# Side-chain choices in a minibinder against a Leptospirillum metallo-hydrolase

The target is an MBL fold metallo-hydrolase from Leptospirillum: MAVEVLHEEKDHTFFWLGKDESGLEEGVQANQYLIVDGGQGLLIDPGGFGVFSRVLVNLSHHIDPQSIRDIFLCHQDPDVGGSLASWFEMTPACVHVSELWIRFLLHYGVNDVHRFRGIPDGGGSLTFPSGRKVDFIPAHFLHSPGNFHLFDHSSGILFTGDIGAAVYPKGQTPTFVTNFEEHVRYMEGFHGRYIPTNQVIQAWLARVRKLPVRMIVPQHGSIFREESVGKFFEWIGGIRCGLETMNL

The starting design is a minibinder of 68 residues: MRELIARFRRDGSKFGDVAAQFAQFLADNPDLSRAARRILARILRAFARKHGKTFNPDHQEFLRAIAQ

Predicted structure:
Amino acid sequence: MAVEVLHEEKDHTFFWLGKDESGLEEGVQANQYLIVDGGQGLLIDPGGFGVFSRVLVNLSHHIDPQSIRDIFLCHQDPDVGGSLASWFEMTPACVHVSELWIRFLLHYGVNDVHRFRGIPDGGGSLTFPSGRKVDFIPAHFLHSPGNFHLFDHSSGILFTGDIGAAVYPKGQTPTFVTNFEEHVRYMEGFHGRYIPTNQVIQAWLARVRKLPVRMIVPQHGSIFREESVGKFFEWIGGIRCGLETMNL
Amino acid sequence: MRELIARFRRDGSKFGDVAAQFAQFLADNPDLSRAARRILARILRAFARKHGKTFNPDHQEFLRAIAQ
């Protein structure tokens, strides 16, 4: 059970909780992240039913679950929010997610609508009691029609959900991208099939290139830092995807 | 442990669901550290108190199994 500290400063720490050692041998590997600011937690993409106990144990080394006041979901998929019913039982958290999905997410057996904070299509933000802030960055159709990324201004970390995802053969999952050019092969399949057009990517790049992104942390695969950040933006901006590759 | 997991799943309560998840996690991770096991026990006890449950023989058996 390994946890990585991706950023640490006084009263603000960004954790990676997503080292997948679970019995999800047939499922896709997923990363979970946690921001602890002034003893208050923001849990990012907590994962599906099968990872709940591992994520809870991993974060409990660093924060009491009762201090998790916020949960962010990048979109509606079961590997993002499939454990919400358990998290509602274990935490007092409010869930931040695209307003498109709230009524659908109730089907996970969570009937308490006022625990949800719908993010409008234009985005939003969360300000901790310390005054530190995260932004919810529109990322619609990357790949979900109601999709947000999270930017932590204190750390310069951009959480990109499924964007940047890598699918490794044999379950080898390095923490960090060390050779970007070799890493591309693990990303091509997903990005080519799940993103509808390059036009959607360009709209997103116009938003995120304005941000001082130091590190990109995806829901799946490995973390981009240093020169890999710029290489990733350049690579994804140049791909053909979705309808551009399908004979429709 | 399998028998205890089955009892918790048949319970049908939110407590039973969480207890079954923890029991399955322990079964899948036999090398789990004592510190992690103590965290699970503390969380389960807190959850039982939150839902007004007193410990019954199944809860006590599970908590003893965690302490191993």
């Amino acid at each position: 059970m390994a946890v990585e500290v991706l950023h640490e400063e006084k009263d603000h720490t960004f954790f990676w909780l997503g080292k997948d050692e679970s019995g999800l041998e047939e499922g896709v590997q997923a990363n979970q992240y946690l921001i602890v600011d002034g003893g208050q937690g923001l849990l990012i993409d907590p994962g599906g039913f099968g990872v709940f106990s591992r994520v809870l144990v991993n974060l409990s080394h660093h924060i009491d679950p009762q201090s998790i006041r916020d949960i962010f979901l990048c979109h509606q998929d079961p590997d993002v929010g499939g454990s919400l019913a358990s998290w509602f039982e274990m935490t007092p958290a409010c869930v931040h997610v695209s307003e498109l999905w709230i009524r659908f997410l109730l089907h996970y057996g969570v009937n308490d609508v006022h625990r949800f904070r719908g993010i409008p299509d234009g985005g939003g933000s969360l300000t901790f009691p310390s005054g530190r802030k995260v932004d919810f960055i529109p990322a619609h159709f990357l790949h979900s029609p109601g999709n947000f990324h999270l930017f932590d201004h204190s750390s310069g970390i951009l959480f990109t959900g499924d964007i940047g995802a890598a699918v490794y053969p044999k379950g080898q999952t390095p923490t960090f991208v060390t050779n970007f050019e070799e890493h591309v092969r693990y990303m091509e399949g997903f990005h080519g099939r799940y993103i509808p057009t390059n036009q959607v990517i360009q709209a997103w790049l116009a938003r995120v290139r304005k941000l001082p992104v130091r590190m990109i942390v995806p829901q799946h695969g490995s973390i981009f830092r240093e020169e890999s950040v710029g290489k990733f933006f350049e690579w994804i901006g140049g791909i053909r995807c979705g309808l551009e590759t399908m004979n429709l | 442990m399998r028998e205890l997991i089955a009892r918790f799943r048949r319970d049908g309560s939110k407590f039973g669901d969480v207890a079954a998840q923890f029991a399955q996690f322990l079964a899948d991770n036999p090398d789990l550290s004592r510190a992690a096991r103590r965290i699970l026990a503390r969380i389960l006890r807190a959850f039982a108190r939150k839902h007004g449950k007193t410990f019954n023989p199944d809860h006590q058996e599970f908590l003893r199994a965690i302490a191993q």

The site on the target is mostly helical. One stretch presents Phe49, Phe52, Ser53, Arg54, Leu56, Val57, Ser60 and His61, and another presents Ser86, Glu89 and Met90, with Met1 contributing from a loop. The binder faces this surface with its second and third helices.

All structures and binding effects described here come from a model that predicts structure, and none from an experiment. Each design adds a mutation to the incumbent, the best design so far, and is compared with it. Mutations are always in the binder.

## Helix 3 opposite target Val57 and His61

The first design carries p.Ala36Asp, at a helix 3 position where alanine only grazes target Val57. The mutation is predicted to strengthen binding greatly, and this design becomes the incumbent. Asp36 rests against Val57 and hydrogen-bonds to target His61, a bond that a methyl side chain cannot make and a likely source of the gain. Elsewhere, binder Gln21 gains contact with target Phe52 and Ser86, while binder Lys50 and His51 lose their hydrogen bonds to target Glu89.

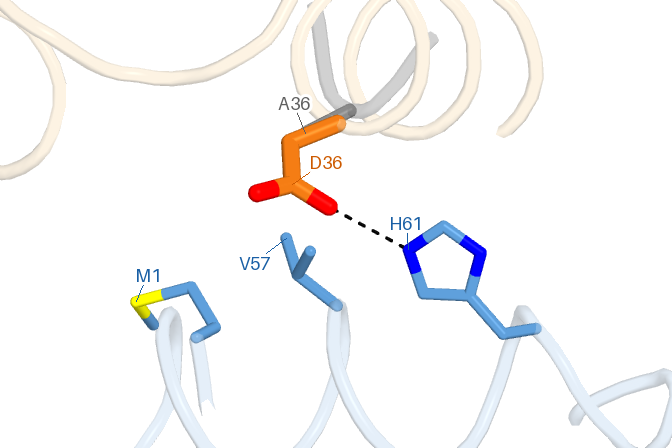
The p.Ala36Asp mutation, with the old side chain in gray, the new one in orange, and target Met1, Val57 and His61 in blue. Each close-up shows one of several predicted models, with close polar atoms joined by dashes; the text follows the consensus of the predictions, so the two can differ.

Next, p.Asp36His puts an imidazole ring in place of the carboxylate that meets target Val57 and His61. Predicted affinity is far lower, and Asp36 stays. The binder can no longer be placed reliably, so any explanation is tentative, but histidine is bulkier and lacks the negative charge.

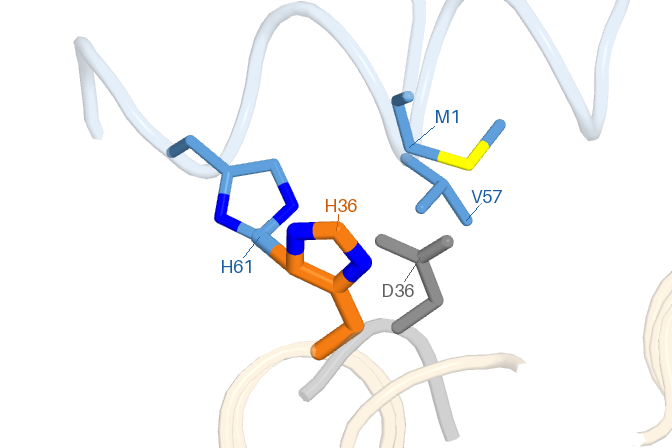
The p.Asp36His mutation beside target Met1, Val57 and His61.

With p.Asp36Gly, the side chain that bonds to target His61 is removed altogether. This is predicted to weaken binding severely. No trustworthy arrangement of the complex emerges; plausibly the loss of the bond is compounded by glycine's tendency to loosen a helix.

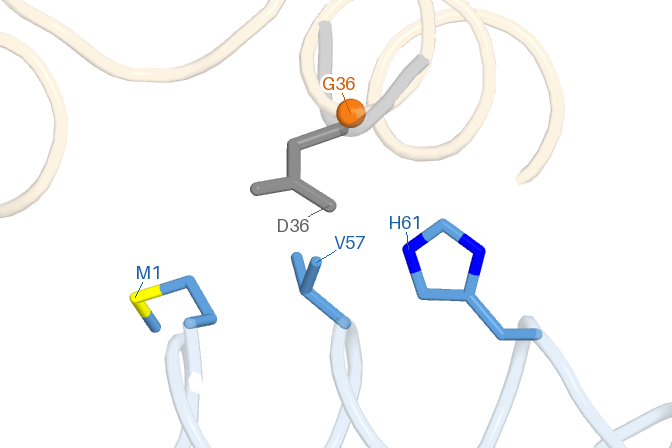
The p.Asp36Gly variant laid onto the incumbent's pose, with target Met1, Val57 and His61.

The p.Asp36Leu mutation exchanges the aspartate lying against target Val57 and His61 for a nonpolar side chain of similar shape. Here predicted affinity falls far below the incumbent's. The binder's position is uncertain, which suggests that a hydrophobic partner for Val57 cannot replace a polar partner for His61.

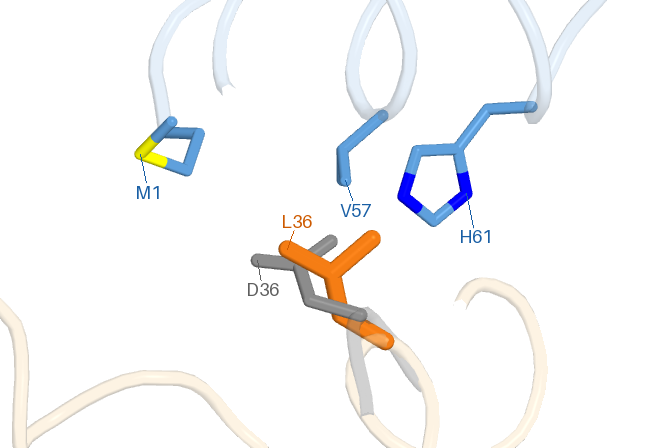
The p.Asp36Leu variant superimposed on the incumbent's pose, near target Met1, Val57 and His61.

In p.Asp36Phe, an aromatic ring replaces the same aspartate at target Val57 and His61. A large weakening of binding is predicted. There is again no dependable pose to inspect, although phenylalanine cannot reproduce the hydrogen bond and may be too large for the space.

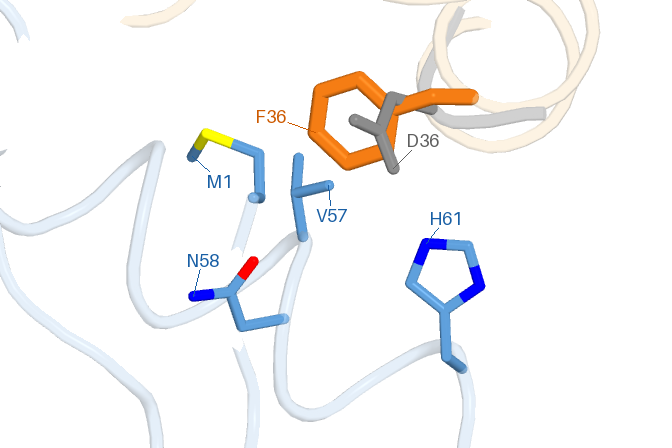
The p.Asp36Phe variant laid onto the incumbent's pose, with target Met1, Val57, Asn58 and His61.

## The central patch and its polar flanks

On helix 2, p.Phe22His alters a ring that lies against target Leu56. Predicted affinity is lower, so the mutation is set aside. His22 touches target Phe52 and Ser53 instead and hydrogen-bonds to the serine, while binder Val18 loses contact with target Met90. The new bond apparently does not repay the lost nonpolar packing, perhaps because polar groups must shed water to enter an interface.

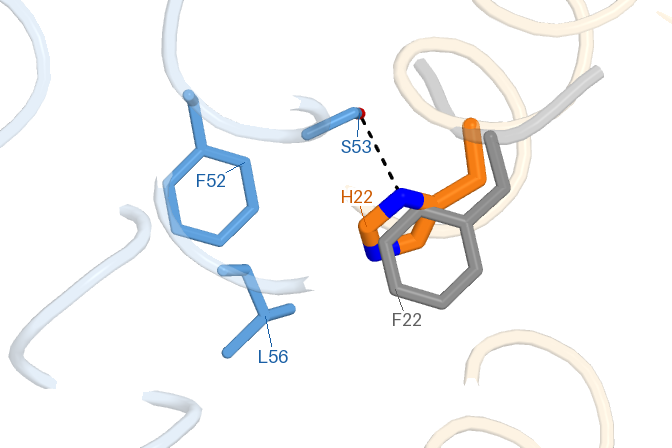
The p.Phe22His mutation among target Phe52, Ser53 and Leu56.

Binder Lys14, also on helix 2, lies along target Glu89 and forms a salt bridge with it. Replacing it through p.Lys14Trp is predicted to weaken binding. The tryptophan finds no lasting partner on the target. Binder Val18 and Phe22 pick up contacts, but these seem insufficient to offset the missing charge pair.

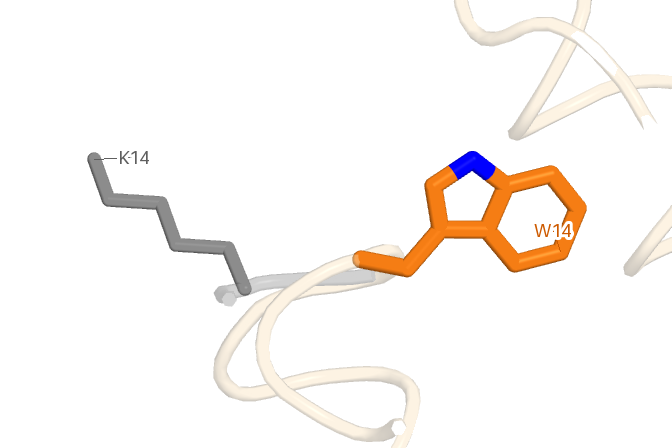
The p.Lys14Trp mutation, with the old binder laid onto the new pose and no target residue near enough to draw.

Back on helix 3, p.Asp36Asn converts the carboxylate that meets target Val57 and His61 into a neutral amide. The design has much lower predicted affinity. Yet Asn36 keeps both the Val57 contact and the His61 hydrogen bond, and only the contact of binder Ile39 with target Ser60 disappears. Contacts alone hardly explain so large a drop. Negative charge may be what matters, since every other residue tried at position 36 lacks it and fares far worse than aspartate.

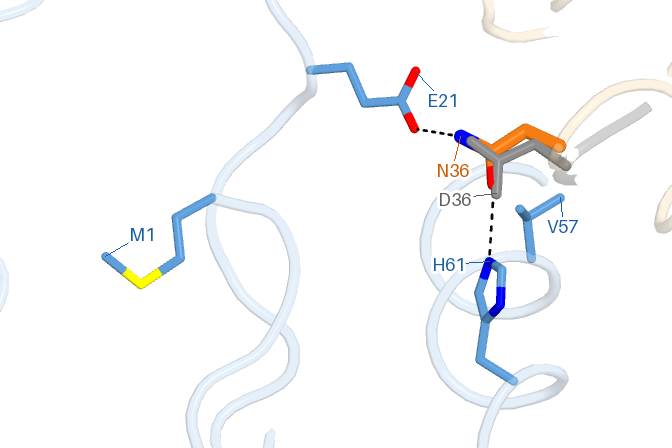
The p.Asp36Asn mutation with target Met1, Glu21, Val57 and His61.

The p.Phe22Ser mutation trades the ring resting on target Leu56 for a small hydroxyl-bearing side chain. It is predicted to weaken binding greatly, and Phe22 is retained. Binder Ser22 only brushes target Ser53, although binder Ile43 gains contact with target Ser60. Taken with the histidine variant, this suggests that position 22 needs a nonpolar side chain large enough to reach Leu56.

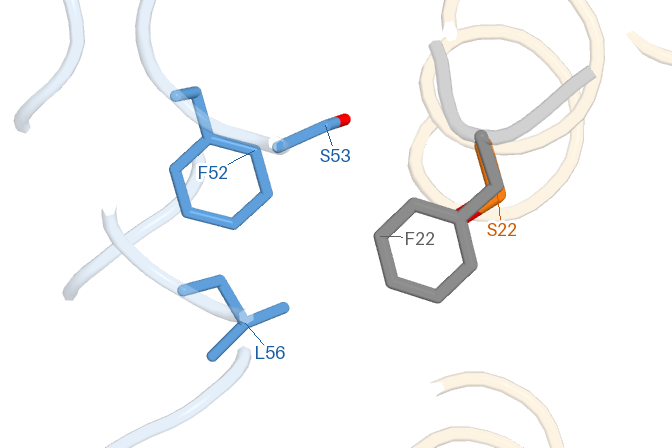
The p.Phe22Ser mutation facing target Phe52, Ser53 and Leu56.

## A binder loop outside the contact surface

The next design carries p.Phe55Asp, in a loop where the phenylalanine has no consistent contact with the target. Predicted affinity is far higher, and the design, now with Asp36 and Asp55, becomes the incumbent. Asp55 makes no stable target contact either, and the visible change is that binder Val18 shifts from target Met90 to Glu89. The contacts do not explain the gain, though an indirect effect on the binder's fold or charge is possible.

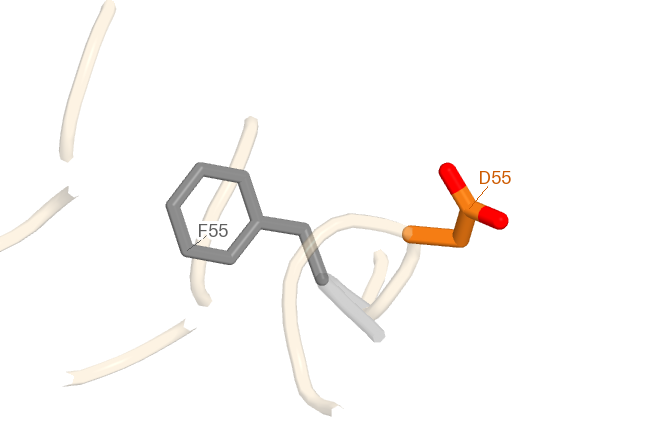
The p.Phe55Asp mutation, with no target residue close enough to be shown.

## Along the target helix from Phe49 to Ser60

In p.Ile43Leu, a helix 3 residue touching target Leu56 is exchanged for its isomer. Predicted affinity is essentially unchanged, so the incumbent keeps isoleucine. Leu43 maintains the Leu56 contact and also reaches target Ser60 and Pro65. Either branching pattern seems adequate here, and touching more residues need not improve a design.

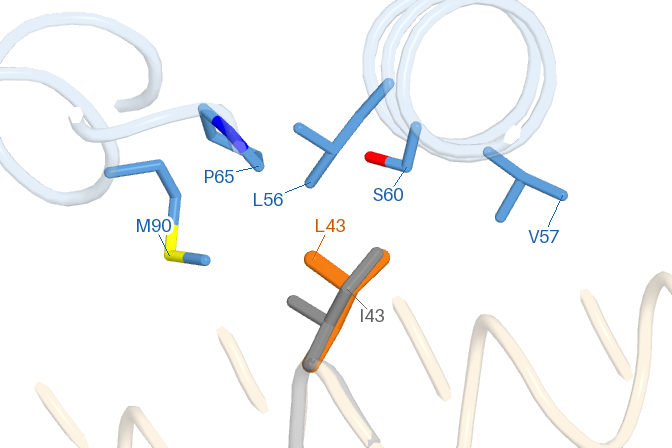
The p.Ile43Leu mutation with target Leu56, Val57, Ser60, Pro65 and Met90.

One helical turn away, p.Leu40Tyr replaces a leucine seated on target Val57. The model predicts much weaker binding. Tyr40 contacts target Ser53, Leu56 and Val57 and hydrogen-bonds to Ser53. However, binder Ile39 loses its contact with Val57, and binder Arg42 loses its hydrogen bond to the backbone of target Ser60. The larger ring probably disturbs the seating of helix 3, gaining contacts at its neighbors' expense.

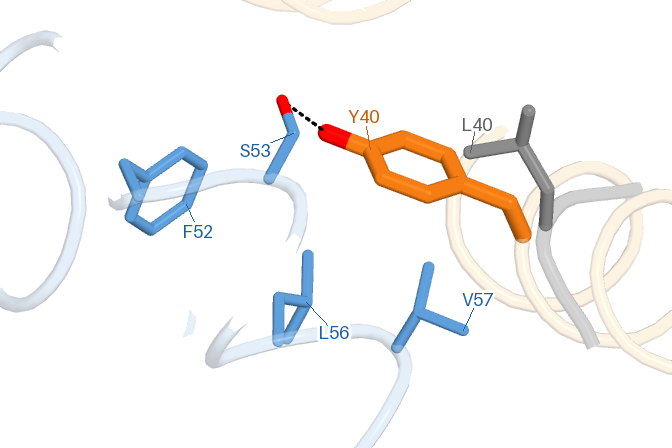
The p.Leu40Tyr mutation beside target Phe52, Ser53, Leu56 and Val57.

Binder Gln21 on helix 2 touches target Phe49, makes a backbone-mediated hydrogen bond with target Ser53, and hydrogen-bonds to target Ser86. With p.Gln21Phe, predicted affinity drops sharply. The complex cannot be modelled with confidence. A reasonable inference is that this spot needs glutamine's slim, polar side chain despite the aromatic target residues nearby.

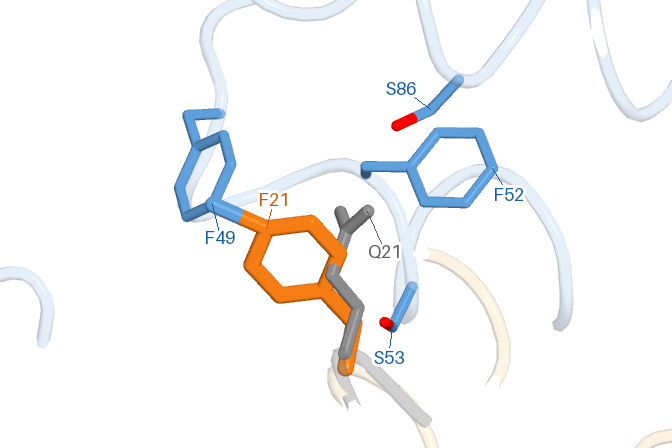
The p.Gln21Phe mutation among target Phe49, Phe52, Ser53 and Ser86.

The p.Phe25Trp mutation enlarges a helix 2 ring lying over target Ser53 and Arg54. Binding is predicted to stay about the same, and the incumbent stands. Trp25 preserves both contacts and extends to target Met1 and Val57. There appears to be room for the larger ring, but little benefit from it.

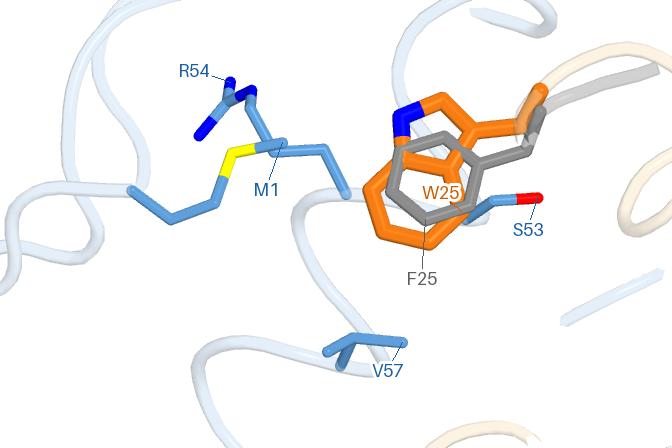
The p.Phe25Trp mutation with target Met1, Ser53, Arg54 and Val57.

## Around target Glu89 and Met90

In p.Val18Ala, the helix 2 valine that sits against target Glu89 is shortened to a methyl group. This design has far lower predicted affinity. Ala18 makes only glancing contact with target Met90. In addition, binder Gln21 loses its hydrogen bonds with target Ser53 and Ser86, and binder Ile39 parts from target Val57. Valine's bulk may therefore hold the binder in the position that these other contacts require.

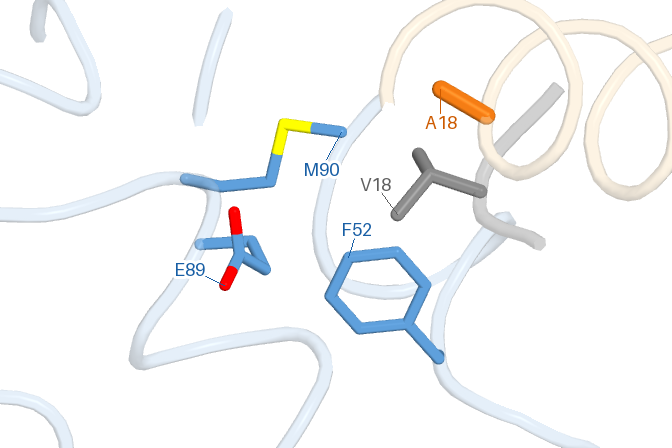
The p.Val18Ala mutation near target Phe52, Glu89 and Met90.

On helix 3, p.Phe47Leu substitutes a smaller aliphatic side chain for the ring that contacts target Glu89 and Met90. The mutation is predicted to strengthen binding and joins Asp36 and Asp55 in the incumbent. Leu47 keeps only the Met90 contact, while binder Lys50 gains a salt bridge with Glu89. Binder Val18 also reaches target Phe52, and binder Phe25 reaches target Val57. Removing the ring may free Glu89 for charge pairing and let helix 2 settle closer.

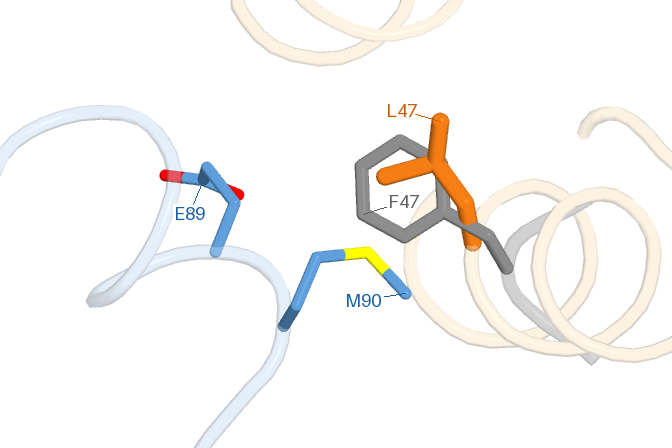
The p.Phe47Leu mutation beside target Glu89 and Met90.

## Helix 3 beside target Ser60

The p.Ile39Val mutation removes one carbon from a side chain touching target Val57, Ser60 and His61. No appreciable change in affinity is predicted, and Ile39 remains. Valine reaches the same residues, so the extra carbon seems to contribute little.

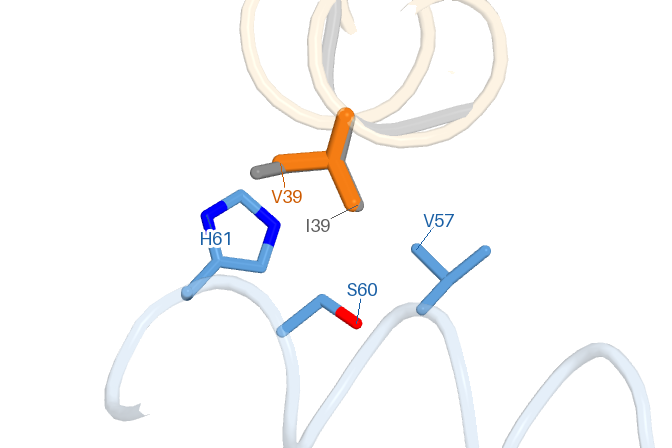
The p.Ile39Val mutation with target Val57, Ser60 and His61.

## The interface as a whole

The best design overall is p.Ala36Asp/p.Phe47Leu/p.Phe55Asp. Its interface is modelled with confidence, and its predicted affinity is far higher than that of the starting design.

Its sequence is: MRELIARFRRDGSKFGDVAAQFAQFLADNPDLSRADRRILARILRALARKHGKTDNPDHQEFLRAIAQ

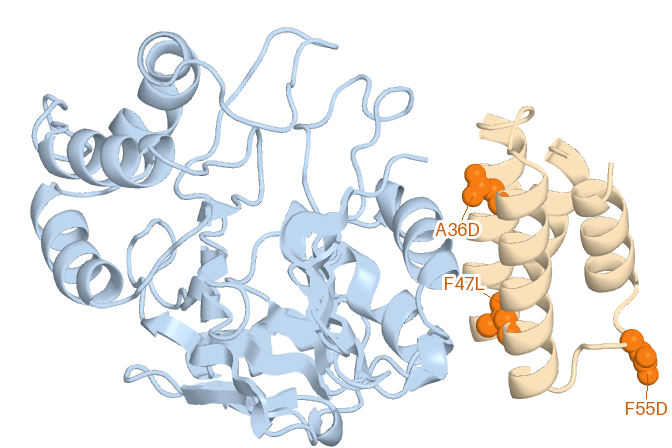
The final complex, with the target in pale blue, the binder in pale orange, and the side chains that differ from the start as orange spheres.

Against this target, the predictions favor a nonpolar center of well-matched size. Binder Phe22 covers target Phe52, Leu56 and Met90, supported by valine at position 18, leucine at 40 and, in preference to phenylalanine, leucine at 47. Other binder positions are more forgiving: 25 accepts phenylalanine or tryptophan, 39 isoleucine or valine, and 43 isoleucine or leucine.

Around that center, they favor specific polar partners: binder Asp36 for target His61, binder Gln21 for target Ser53 and Ser86, and binder Lys14 for target Glu89. Binder Lys50 and His51 also engage Glu89, and binder Arg42 bonds to the backbone of target Ser60, although no mutation tests these residues. Away from the interface, aspartate is strongly preferred to phenylalanine at binder position 55, for reasons that remain unclear.

The changes to avoid in the binder, according to the same predictions, are an uncharged residue at 36, a polar one at 22, a smaller one at 18, and bulky aromatic rings at 14, 21 or 40. An added contact or hydrogen bond is best judged together with the interactions it displaces.